A minibinder against a thioredoxin domain-containing protein

The target is a thioredoxin domain-containing protein, possibly one domain of it: MLWTAACLLLASCHAGTGTAGSDEKSGPVPAAERRAAPDLAGDSLDGKPLRLSDYRGKVVVLNAWASYCGPCRAEVPELDAAQKHLAAKGVRFLGLDADSDTAGGRAFQRDHRLAYPSFSDPSGHQMLKFPRGSVPRGVPFTVVIDARGRMAHVHPGPVTEEELRDLVLPLTHA

The starting binder has 73 residues: MDLRKAIEDPQGFEYEVDDLRVLALAKKNDDGTYNFRVAFEKNGKFKSFKLYKVPKEKIDDEFYEKIEEKIEQ

Co-folded model of the target and the binder:
């Protein structure tokens, strides 16, 4: 006499489906799997209009940072080196100042001589445009956006020049 | 389920219900208090507010209920 199906619903089993295809394989997400980047649109820290969709046709490296963020400060040399190497390939860099202290953000941009404009986001409006769960909620993070405006990679935490080159160069061929 | 389970060390929270989208970012201060920036959009209208120096012990279910009330105006 036996009953009771041990009906294991292993839908929560994450071993075979989770992030097994993470970026440890040194490549961007396949084009068919990429999500559209939101159209970030607003003022730069310098008070000039800035719109992500104006960069269609170019690979974009979008780096989210804040002036209070130690790891963000530490990664600036890596971003600067990557920007210099990748600019000749038509790659564009943009920042996203994720903090409400706009004056602190302008000082950070000036003091570190960032070679690219940053969105000013004191209200969180630009951050809110990212679909839920598509980017980390803390800085720094970097989004690599392909020439069609799709998110090819989301990198939580600090990034190196080498990591950026490996992610970006495959997207710049023709 | 409420995404605010990580109250002990909040990194922020987000949720969507119907036409409401909410993203709150938390920043821990040197004195152990928290600053929040709450951004939300409903029916295409964006709004935000900030909370400063919130003691960790006050970040409980009632705190989040008051945030939700403030979002609803």
């Amino acid at each position: 006499m036996l009953w009771t199906a041990a009906c294991l619903l292993l839908a929560s089993c994450h071993a075979g489906t989770g992030t097994a295809g993470s970026d440890e394989k040194s490549g961007p997400v396949p084009a068919a799997e990429r999500r559209a980047a939101p159209d970030l649109a607003g003022d730069s820290l310098d008070g000039k209009p800035l719109r992500l969709s104006d960069y269609r046709g170019k690979v974009v490296v979008l780096n989210a940072w804040a002036s209070y963020c130690g790891p963000c400060r530490a990664e600036v040399p890596e971003l600067d080196a990557a920007q210099k190497h990748l600019a000749a390939k038509g790659v564009r860099f943009l920042g996203l100042d994720a903090d409400s202290d706009t004056a602190g953000g302008r000082a950070f941009q000036r003091d570190h001589r960032l070679a690219y404009p940053s969105f000013s986001d004191p209200s969180g409006h630009q951050m809110l445009k990212f679909p839920r769960g598509s980017v980390p909620r803390g800085v720094p993070f970097t989004v690599v956006i392909d020439a069609r405006g799709r998110m090819a990679h989301v990198h939580p935490g600090p990034v190196t020049e080498e990591e950026l080159r490996d992610l970006v160069l495959p997207l710049t061929h023709a | 389920m409420d995404l605010r389970k990580a109250i002990e060390d909040p990194q922020g929270f987000e949720y969507e219900v119907d036409d409401l989208r909410v993203l709150a970012l938390a920043k821990k201060n040197d004195d152990g208090t928290y600053n929040f920036r709450v951004a939300f959009e409903k029916n295409g209208k964006f709004k935000s507010f900030k909370l400063y120096k919130v003691p960790k012990e006050k970040i409980d279910d009632e705190f989040y209920e008051k945030i939700e009330e403030k979002i609803e105006q």

The target's site is mostly loop, including Tyr68, Ala98 to Ser100, Asp121 to Gly124, and much of the stretch from Phe130 to Val139. Its helical residues are His125, Met127 and Leu128. The starting binder faces this surface with four strands.

All structures and binding outcomes here are computed predictions, and none has been measured. Each mutant is made from the running best and compared with it. Substitutions always refer to the binder.

1. Leu3Phe/Glu14Phe/Arg37Asp/Phe46Tyr. Leu3, in the binder's first helix, has no steady target contact. Glu14, on strand 1, lies against the target's Arg132, forms a salt bridge with Arg137 and hydrogen-bonds to the Gly133 backbone. Arg37, on strand 3, bonds to the target backbone at Ala98 and Asp121, and Phe46, on strand 4, covers target residues Ser123 to His125 and Leu128. Predicted affinity is far lower, and no reliable pose emerges. Losing both charged anchors is a plausible cause, though the four changes cannot be separated.

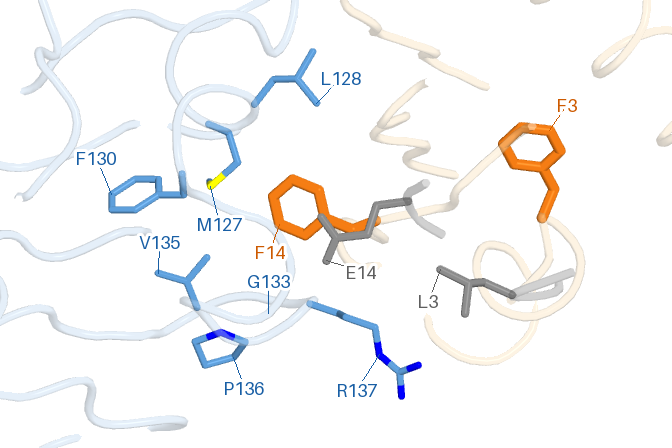
Glu14Phe and Leu3Phe near the target's Met127, Leu128, Gly133 and Arg137, with old side chains gray, new ones orange and target residues blue. In every panel, a dashed line is a polar contact in that particular model; the text follows the consensus of the predictions, so the two can differ.

2. Leu25Met. Leu25, on strand 2, only grazes the target's Ala98 and Arg137. The mutant comes out ahead in the prediction and becomes the running best. Met25 rests against the target's Met127, probably because a longer, flexible side chain reaches nonpolar surface that branched leucine misses.

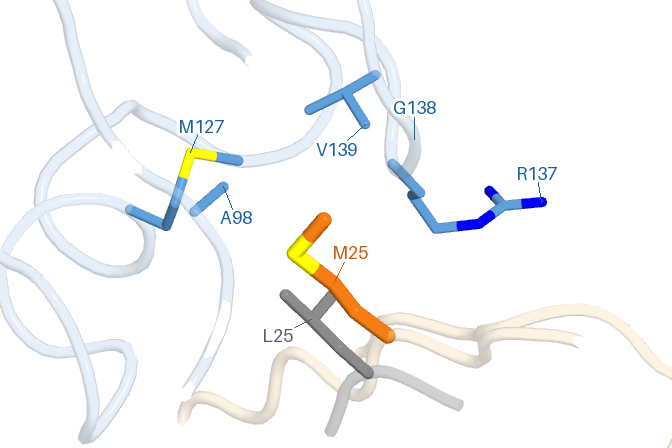
Leu25Met with the target's Ala98, Met127 and Arg137 to Val139.

3. Phe13Glu. Phe13, on strand 1, has slight contact with the target's Arg137. The calculation disfavors the change, and it is dropped. Glu13 finds no steady partner despite the nearby positive charge, although the binder's Lys50 gains a hydrogen bond to the target's Ser100 backbone. These contacts do not clearly explain the loss.

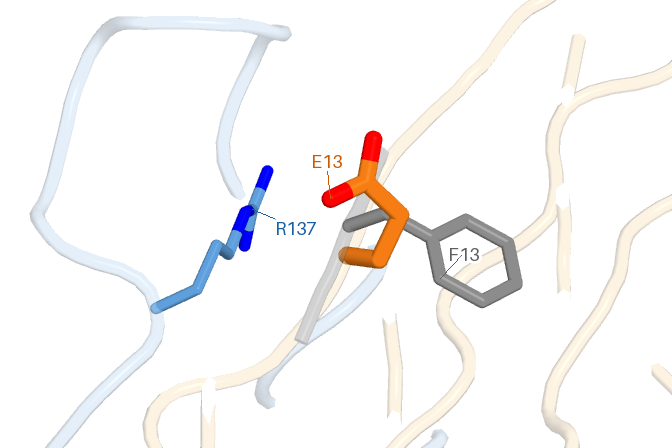
Phe13Glu beside the target's Arg137.

4. Arg21Phe/Leu23Val/Ala39Ser/Phe40Tyr. On strand 2, Arg21 now only brushes the target's Leu128, while Leu23 sits on Met127 and Leu128. On strand 3, Ala39 lies over the target's Gly124 and Phe40 skims Leu128. This mutant is superior by the score, and all four substitutions are carried forward. Phe21 spreads across the target's Leu128, Pro131 and Arg132, and Val23 meets Leu128 and Arg137. Ser39 adds a hydrogen bond to the target's Ser123 backbone, while Tyr40 stays marginal. Elsewhere, the binder's Lys50 bonds to target Ser100 and its Ser48 leaves target Ser123. Broader nonpolar cover and added backbone bonds could both help, but no single change can be credited.

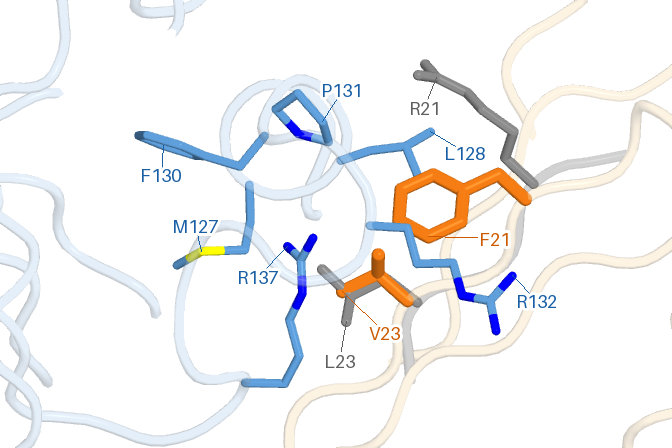
Arg21Phe and Leu23Val against the target's Met127, Leu128, Pro131, Arg132 and Arg137.

5. Glu14Asp/Glu16Trp/Val23Met/Lys50Trp. Glu14 holds the target's Arg132, Gly133 and Arg137, and nearby Glu16 just reaches Arg132. Val23 contacts the target's Leu128 and Arg137, and Lys50, on strand 4, bonds to the Ser100 backbone. The mutant falls far behind in the prediction, without a dependable pose, and is discarded. Aspartate keeps the charge but may be too short, and the three bulkier residues may crowd the interface.

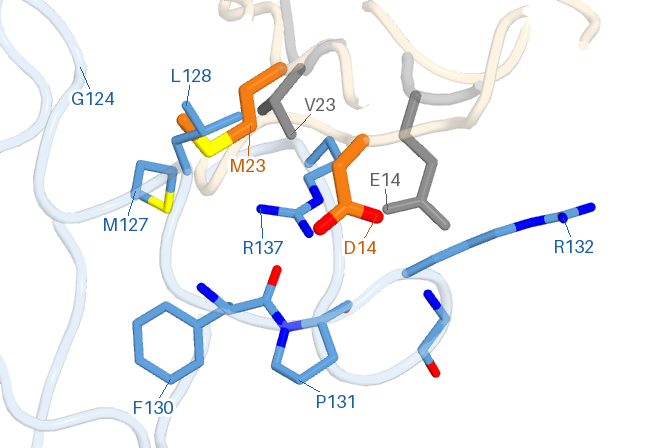
Glu14Asp and Val23Met overlaid on the earlier pose, near the target's Leu128, Arg132, Gly133 and Arg137.

6. Gly12Trp/Lys27Leu. Gly12, on strand 1, makes a backbone-to-backbone hydrogen bond with the target's Arg137, and Lys27, on strand 2, leans on Tyr68. The pair is strongly disfavored by the calculation and is not kept. Leu27 retains the contact with target Tyr68, while Trp12 touches the target's Met127, Arg137 to Val139 and Phe141 and bonds to the Pro136 backbone. However, the pose shifts, and the binder's Phe21, Val23 and Met25 each lose a contact. The large ring may gain its contacts by displacing the sheet.

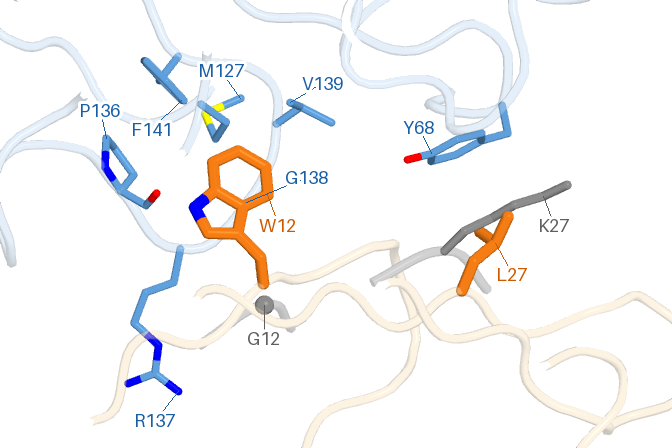
Gly12Trp and Lys27Leu with the target's Tyr68, Met127, Pro136 to Val139 and Phe141.

7. Val54Ile. Val54 sits in a binder loop with no steady target contact. Predicted affinity is essentially unchanged, so valine stays. Ile54 also makes no lasting contact, as expected for a conservative change away from the site.

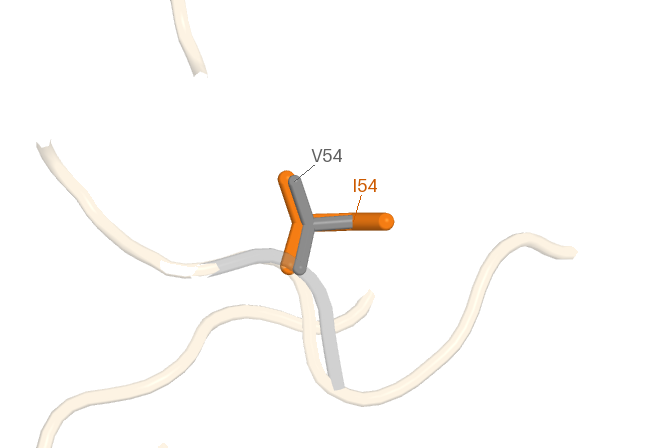
Val54Ile, with no target residue close enough to be drawn.

8. Ala26Gly/Glu41Tyr. The backbone of Ala26, on strand 2, hydrogen-bonds to the target's Tyr68, and Glu41, on strand 3, lightly touches Leu128. The mutant is far inferior by the score and is set aside with no trustworthy pose. Glycine can make the same backbone bond but may loosen the strand, or the tyrosine may fit poorly beside the target helix.

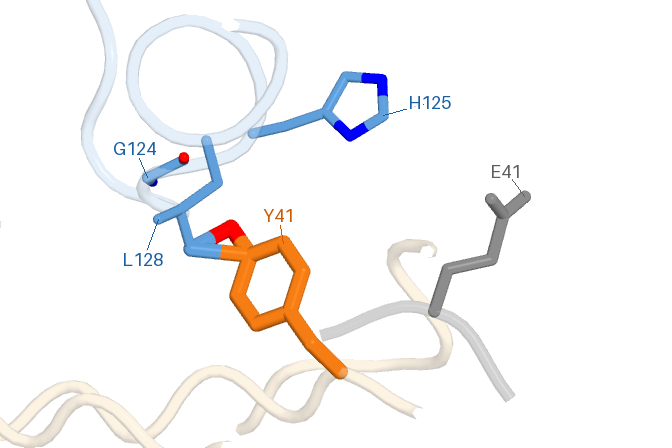
Glu41Tyr near the target's Gly124, His125 and Leu128.

9. Glu14Gln/Arg37His. Glu14 pairs with the target's Arg137, and Arg37 bonds to the Ala98 and Asp121 backbones while lying along Ser123 and Gly124. Predicted affinity drops steeply, the placement becomes uncertain, and neither change is kept. Both replacements are polar, but glutamine cannot form a salt bridge and histidine lacks arginine's reach. Either deficit could account for the result.

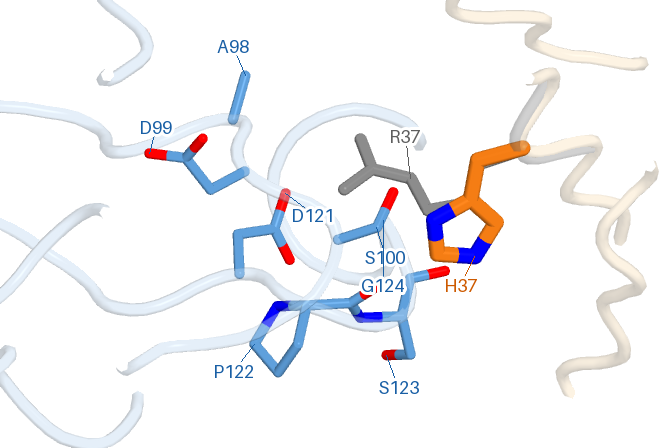
Arg37His overlaid on the earlier pose, among the target's Ala98 to Ser100 and Asp121 to Gly124.

10. Glu14Pro/Val23Phe/Phe46Tyr/Lys50Ile. All four positions are in the interface: Glu14 at the target's Arg132 and Arg137, Val23 at Leu128 and Arg137, Phe46 over Gly124 and its neighbors, and Lys50 at Ser100. The calculation heavily disfavors this mutant and cannot place it reliably, so the running best stands. Proline removes the salt bridge and may distort the strand, isoleucine cannot donate lysine's hydrogen bond, and the enlarged side chains may not fit.

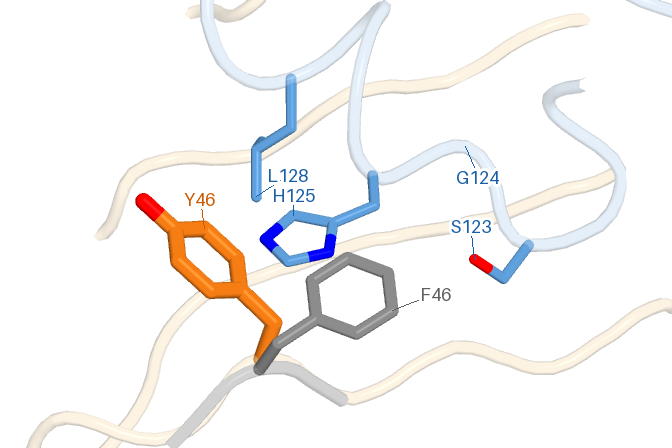
Phe46Tyr overlaid on the earlier pose, against the target's Ser123, Gly124, His125 and Leu128.

11. Phe13Tyr/Glu14Lys/Glu16Gln/Arg37Phe. Phe13 and Glu16 are peripheral to the target's Arg137 and Arg132 respectively, while Glu14 and Arg37 make their salt bridge and backbone bonds. The mutant comes out far behind in the prediction, lacks a credible pose and is dropped. Lys14 would face two target arginines with a like charge, and Phe37 cannot donate side-chain hydrogen bonds. These seem likelier causes than the two milder changes.

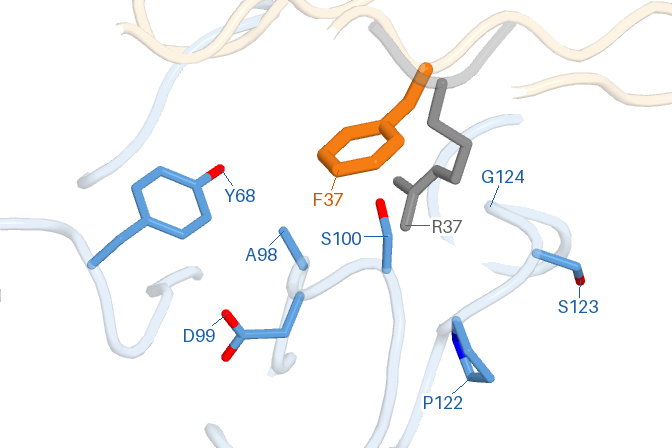
Arg37Phe overlaid on the earlier pose, near the target's Tyr68, Ala98 to Ser100 and Pro122 to Gly124.

12. Lys27Val/Ser39Asn. Lys27 rests on the target's Tyr68, and Ser39 lies over Gly124, bonded to the Ser123 backbone. Predicted affinity is much lower, and the pair is not retained. Val27 contacts the target's Ala66, Tyr68, Cys69 and Val139, while Asn39 keeps the backbone bond and adds Leu128. The binder moves, gaining a salt bridge from its Asp30 to the target's Arg73, but its Arg37 comes away from target Ser123 and Gly124 and its Phe21 from target Pro131. The new contacts apparently do not make up for the original fit.

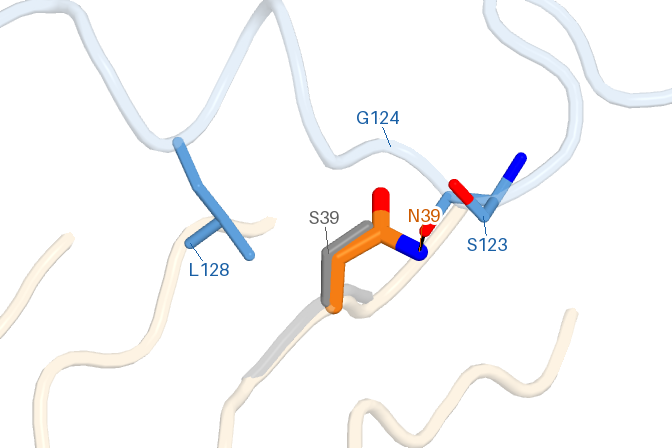
Ser39Asn with the target's Ser123, Gly124 and Leu128, the old binder overlaid on the new pose.

13. Ala26Asp/Phe46Tyr. Ala26 bonds through its backbone to the target's Tyr68, and Phe46 covers Ser123 to His125 and Leu128. The score rates this mutant far inferior, with no convincing pose, and it goes no further. Aspartate is a poor strand former, and the tyrosine hydroxyl may lack room or a partner. Phe46Tyr never appears alone, so its share is uncertain.

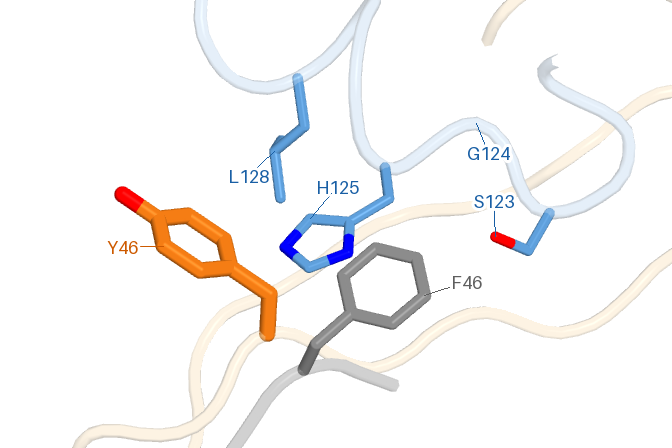
Phe46Tyr overlaid on the earlier pose, beside the target's Ser123 to His125 and Leu128.

14. Lys27Arg/Ser39Leu. Lys27 contacts the target's Tyr68, and Ser39 bonds to the Ser123 backbone next to Gly124. The mutant trails by a wide margin in the prediction and is left behind without a reliable pose. Arginine preserves the charge, whereas leucine removes a hydrogen bond and adds bulk close to the target backbone. Together with Ser39Asn, this suggests limited room at position 39, although position 27 changes in both mutants.

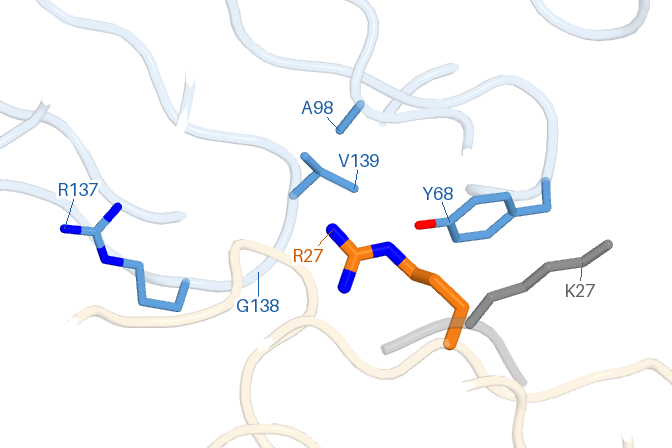
Lys27Arg overlaid on the earlier pose, near the target's Tyr68, Ala98 and Arg137 to Val139.

15. Asp9Asn/Phe13Glu. Asp9, in a binder loop, has no steady target contact, and Phe13 grazes the target's Arg137. The calculation favors the pair, which becomes the running best. Asn9 stays clear of the target, and Glu13 only brushes its Arg137. The binder's Arg37 gains a bond to the target's Pro122 backbone and its Ser48 returns to target Ser123, while Phe21 and Met25 lose target Pro131 and Met127 respectively. The gain has no obvious local explanation. Phe13Glu alone was disfavored in mutant 3, so the reversal may reflect Asp9Asn or the substitutions from mutant 4.

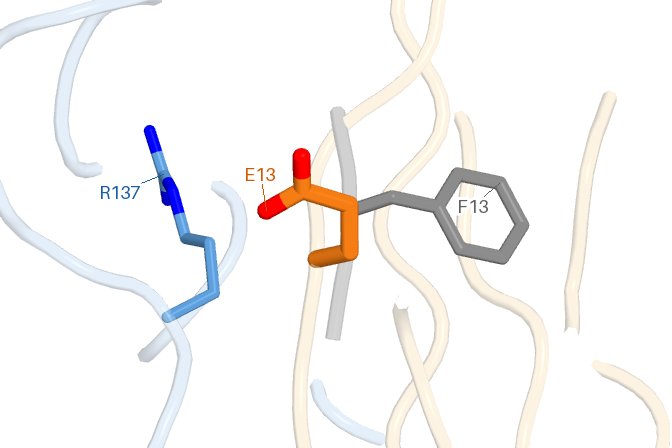
Phe13Glu next to the target's Arg137.

16. Gln11Gly/Leu51Val. Gln11, in the same loop, skims the target's Tyr68 and Gly138, while Leu51, on strand 4, has no steady target contact. Predicted affinity is higher, and both substitutions are carried forward. Gly11 keeps only slight contact with the target's Gly138, Val51 makes none, and the binder's Glu16 loses a salt bridge with target Arg132. The contacts do not explain the gain. Glycine might let the loop settle, or valine might suit the strand better.

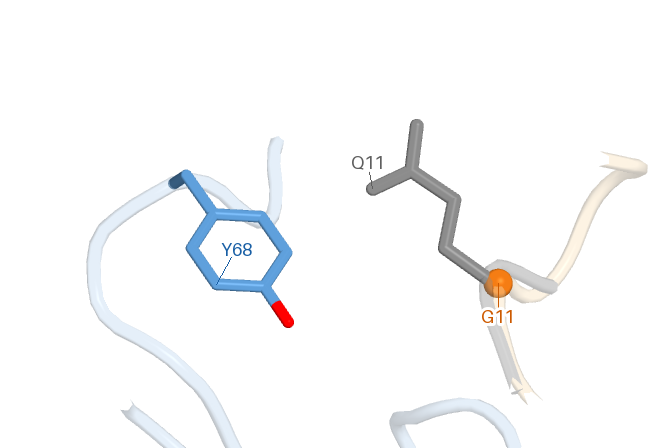
Gln11Gly near the target's Tyr68.

17. Lys27Arg/Arg37Glu. Lys27 lies on the target's Tyr68, and Arg37 bonds to the Ala98 and Asp121 backbones. The mutant is markedly inferior by the score, yields no dependable pose and is not adopted. Glutamate cannot donate hydrogen bonds to backbone carbonyls as arginine does, which is a likely cause, though Lys27Arg may also contribute.

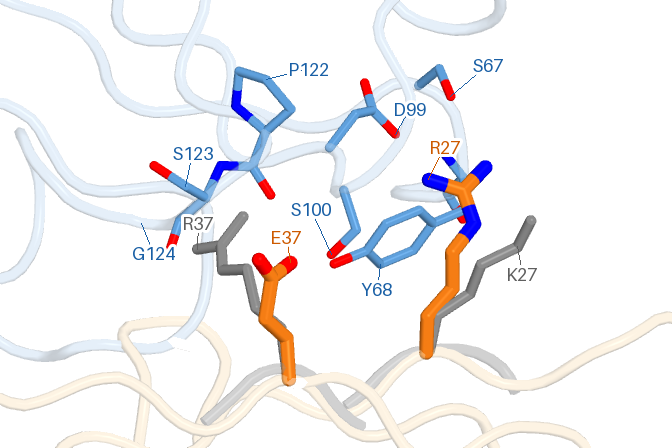
Arg37Glu and Lys27Arg overlaid on the earlier pose, near the target's Tyr68, Asp99, Ser100 and Pro122 to Gly124.

The best design overall is mutant 16, which is far ahead of the start in the prediction and has a confidently modelled interface. It carries Asp9Asn/Gln11Gly/Phe13Glu/Arg21Phe/Leu23Val/Leu25Met/Ala39Ser/Phe40Tyr/Leu51Val.

Its sequence is: MDLRKAIENPGGEEYEVDDLFVVAMAKKNDDGTYNFRVSYEKNGKFKSFKVYKVPKEKIDDEFYEKIEEKIEQ

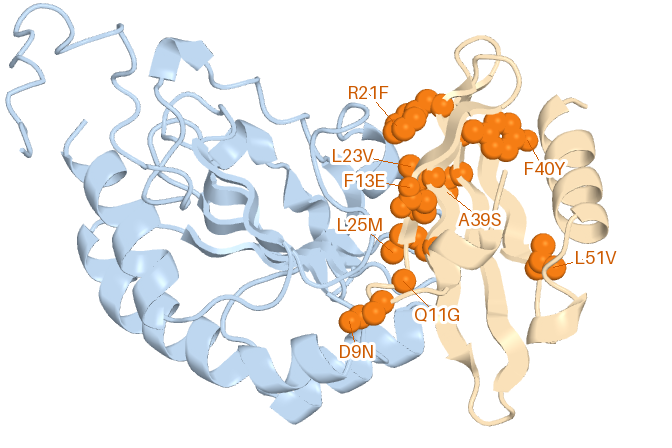
The whole final complex, with the target pale blue, the binder pale orange and side chains that differ from the start as orange spheres.

The predictions favor a binder that combines long polar anchors with a nonpolar center. Glu14 supplies an acid for the target's Arg137 and bonds to the Gly133 backbone, while Arg37 reaches the target backbone at Ala98 and Asp121. Every mutant altering either is strongly disfavored, though each carries other changes too. Between them, the binder's aromatic Phe21 and Phe46 and its compact Val23 surround the target's Leu128, and flexible Met25 ends up against target Arg137.

The target's exposed loop backbone appears to suit hydrogen-bonding partners: small Ser39 and Ser48 for target Ser123, longer Lys50 for target Ser100, and the backbone of Pro10 for target Val139. The binder's Lys27 remains on target Tyr68.

The predictions argue against removing or reversing the charges at binder positions 14 and 37. More tentatively, since the evidence comes from combined substitutions, they disfavor bulk at 12, 23 and 39, a hydroxyl on Phe46, and replacing Ala26, Lys27 or Lys50. Extra contacts that come with a shifted pose are disfavored in both cases seen, whereas the favored mutants all leave the two anchors in place.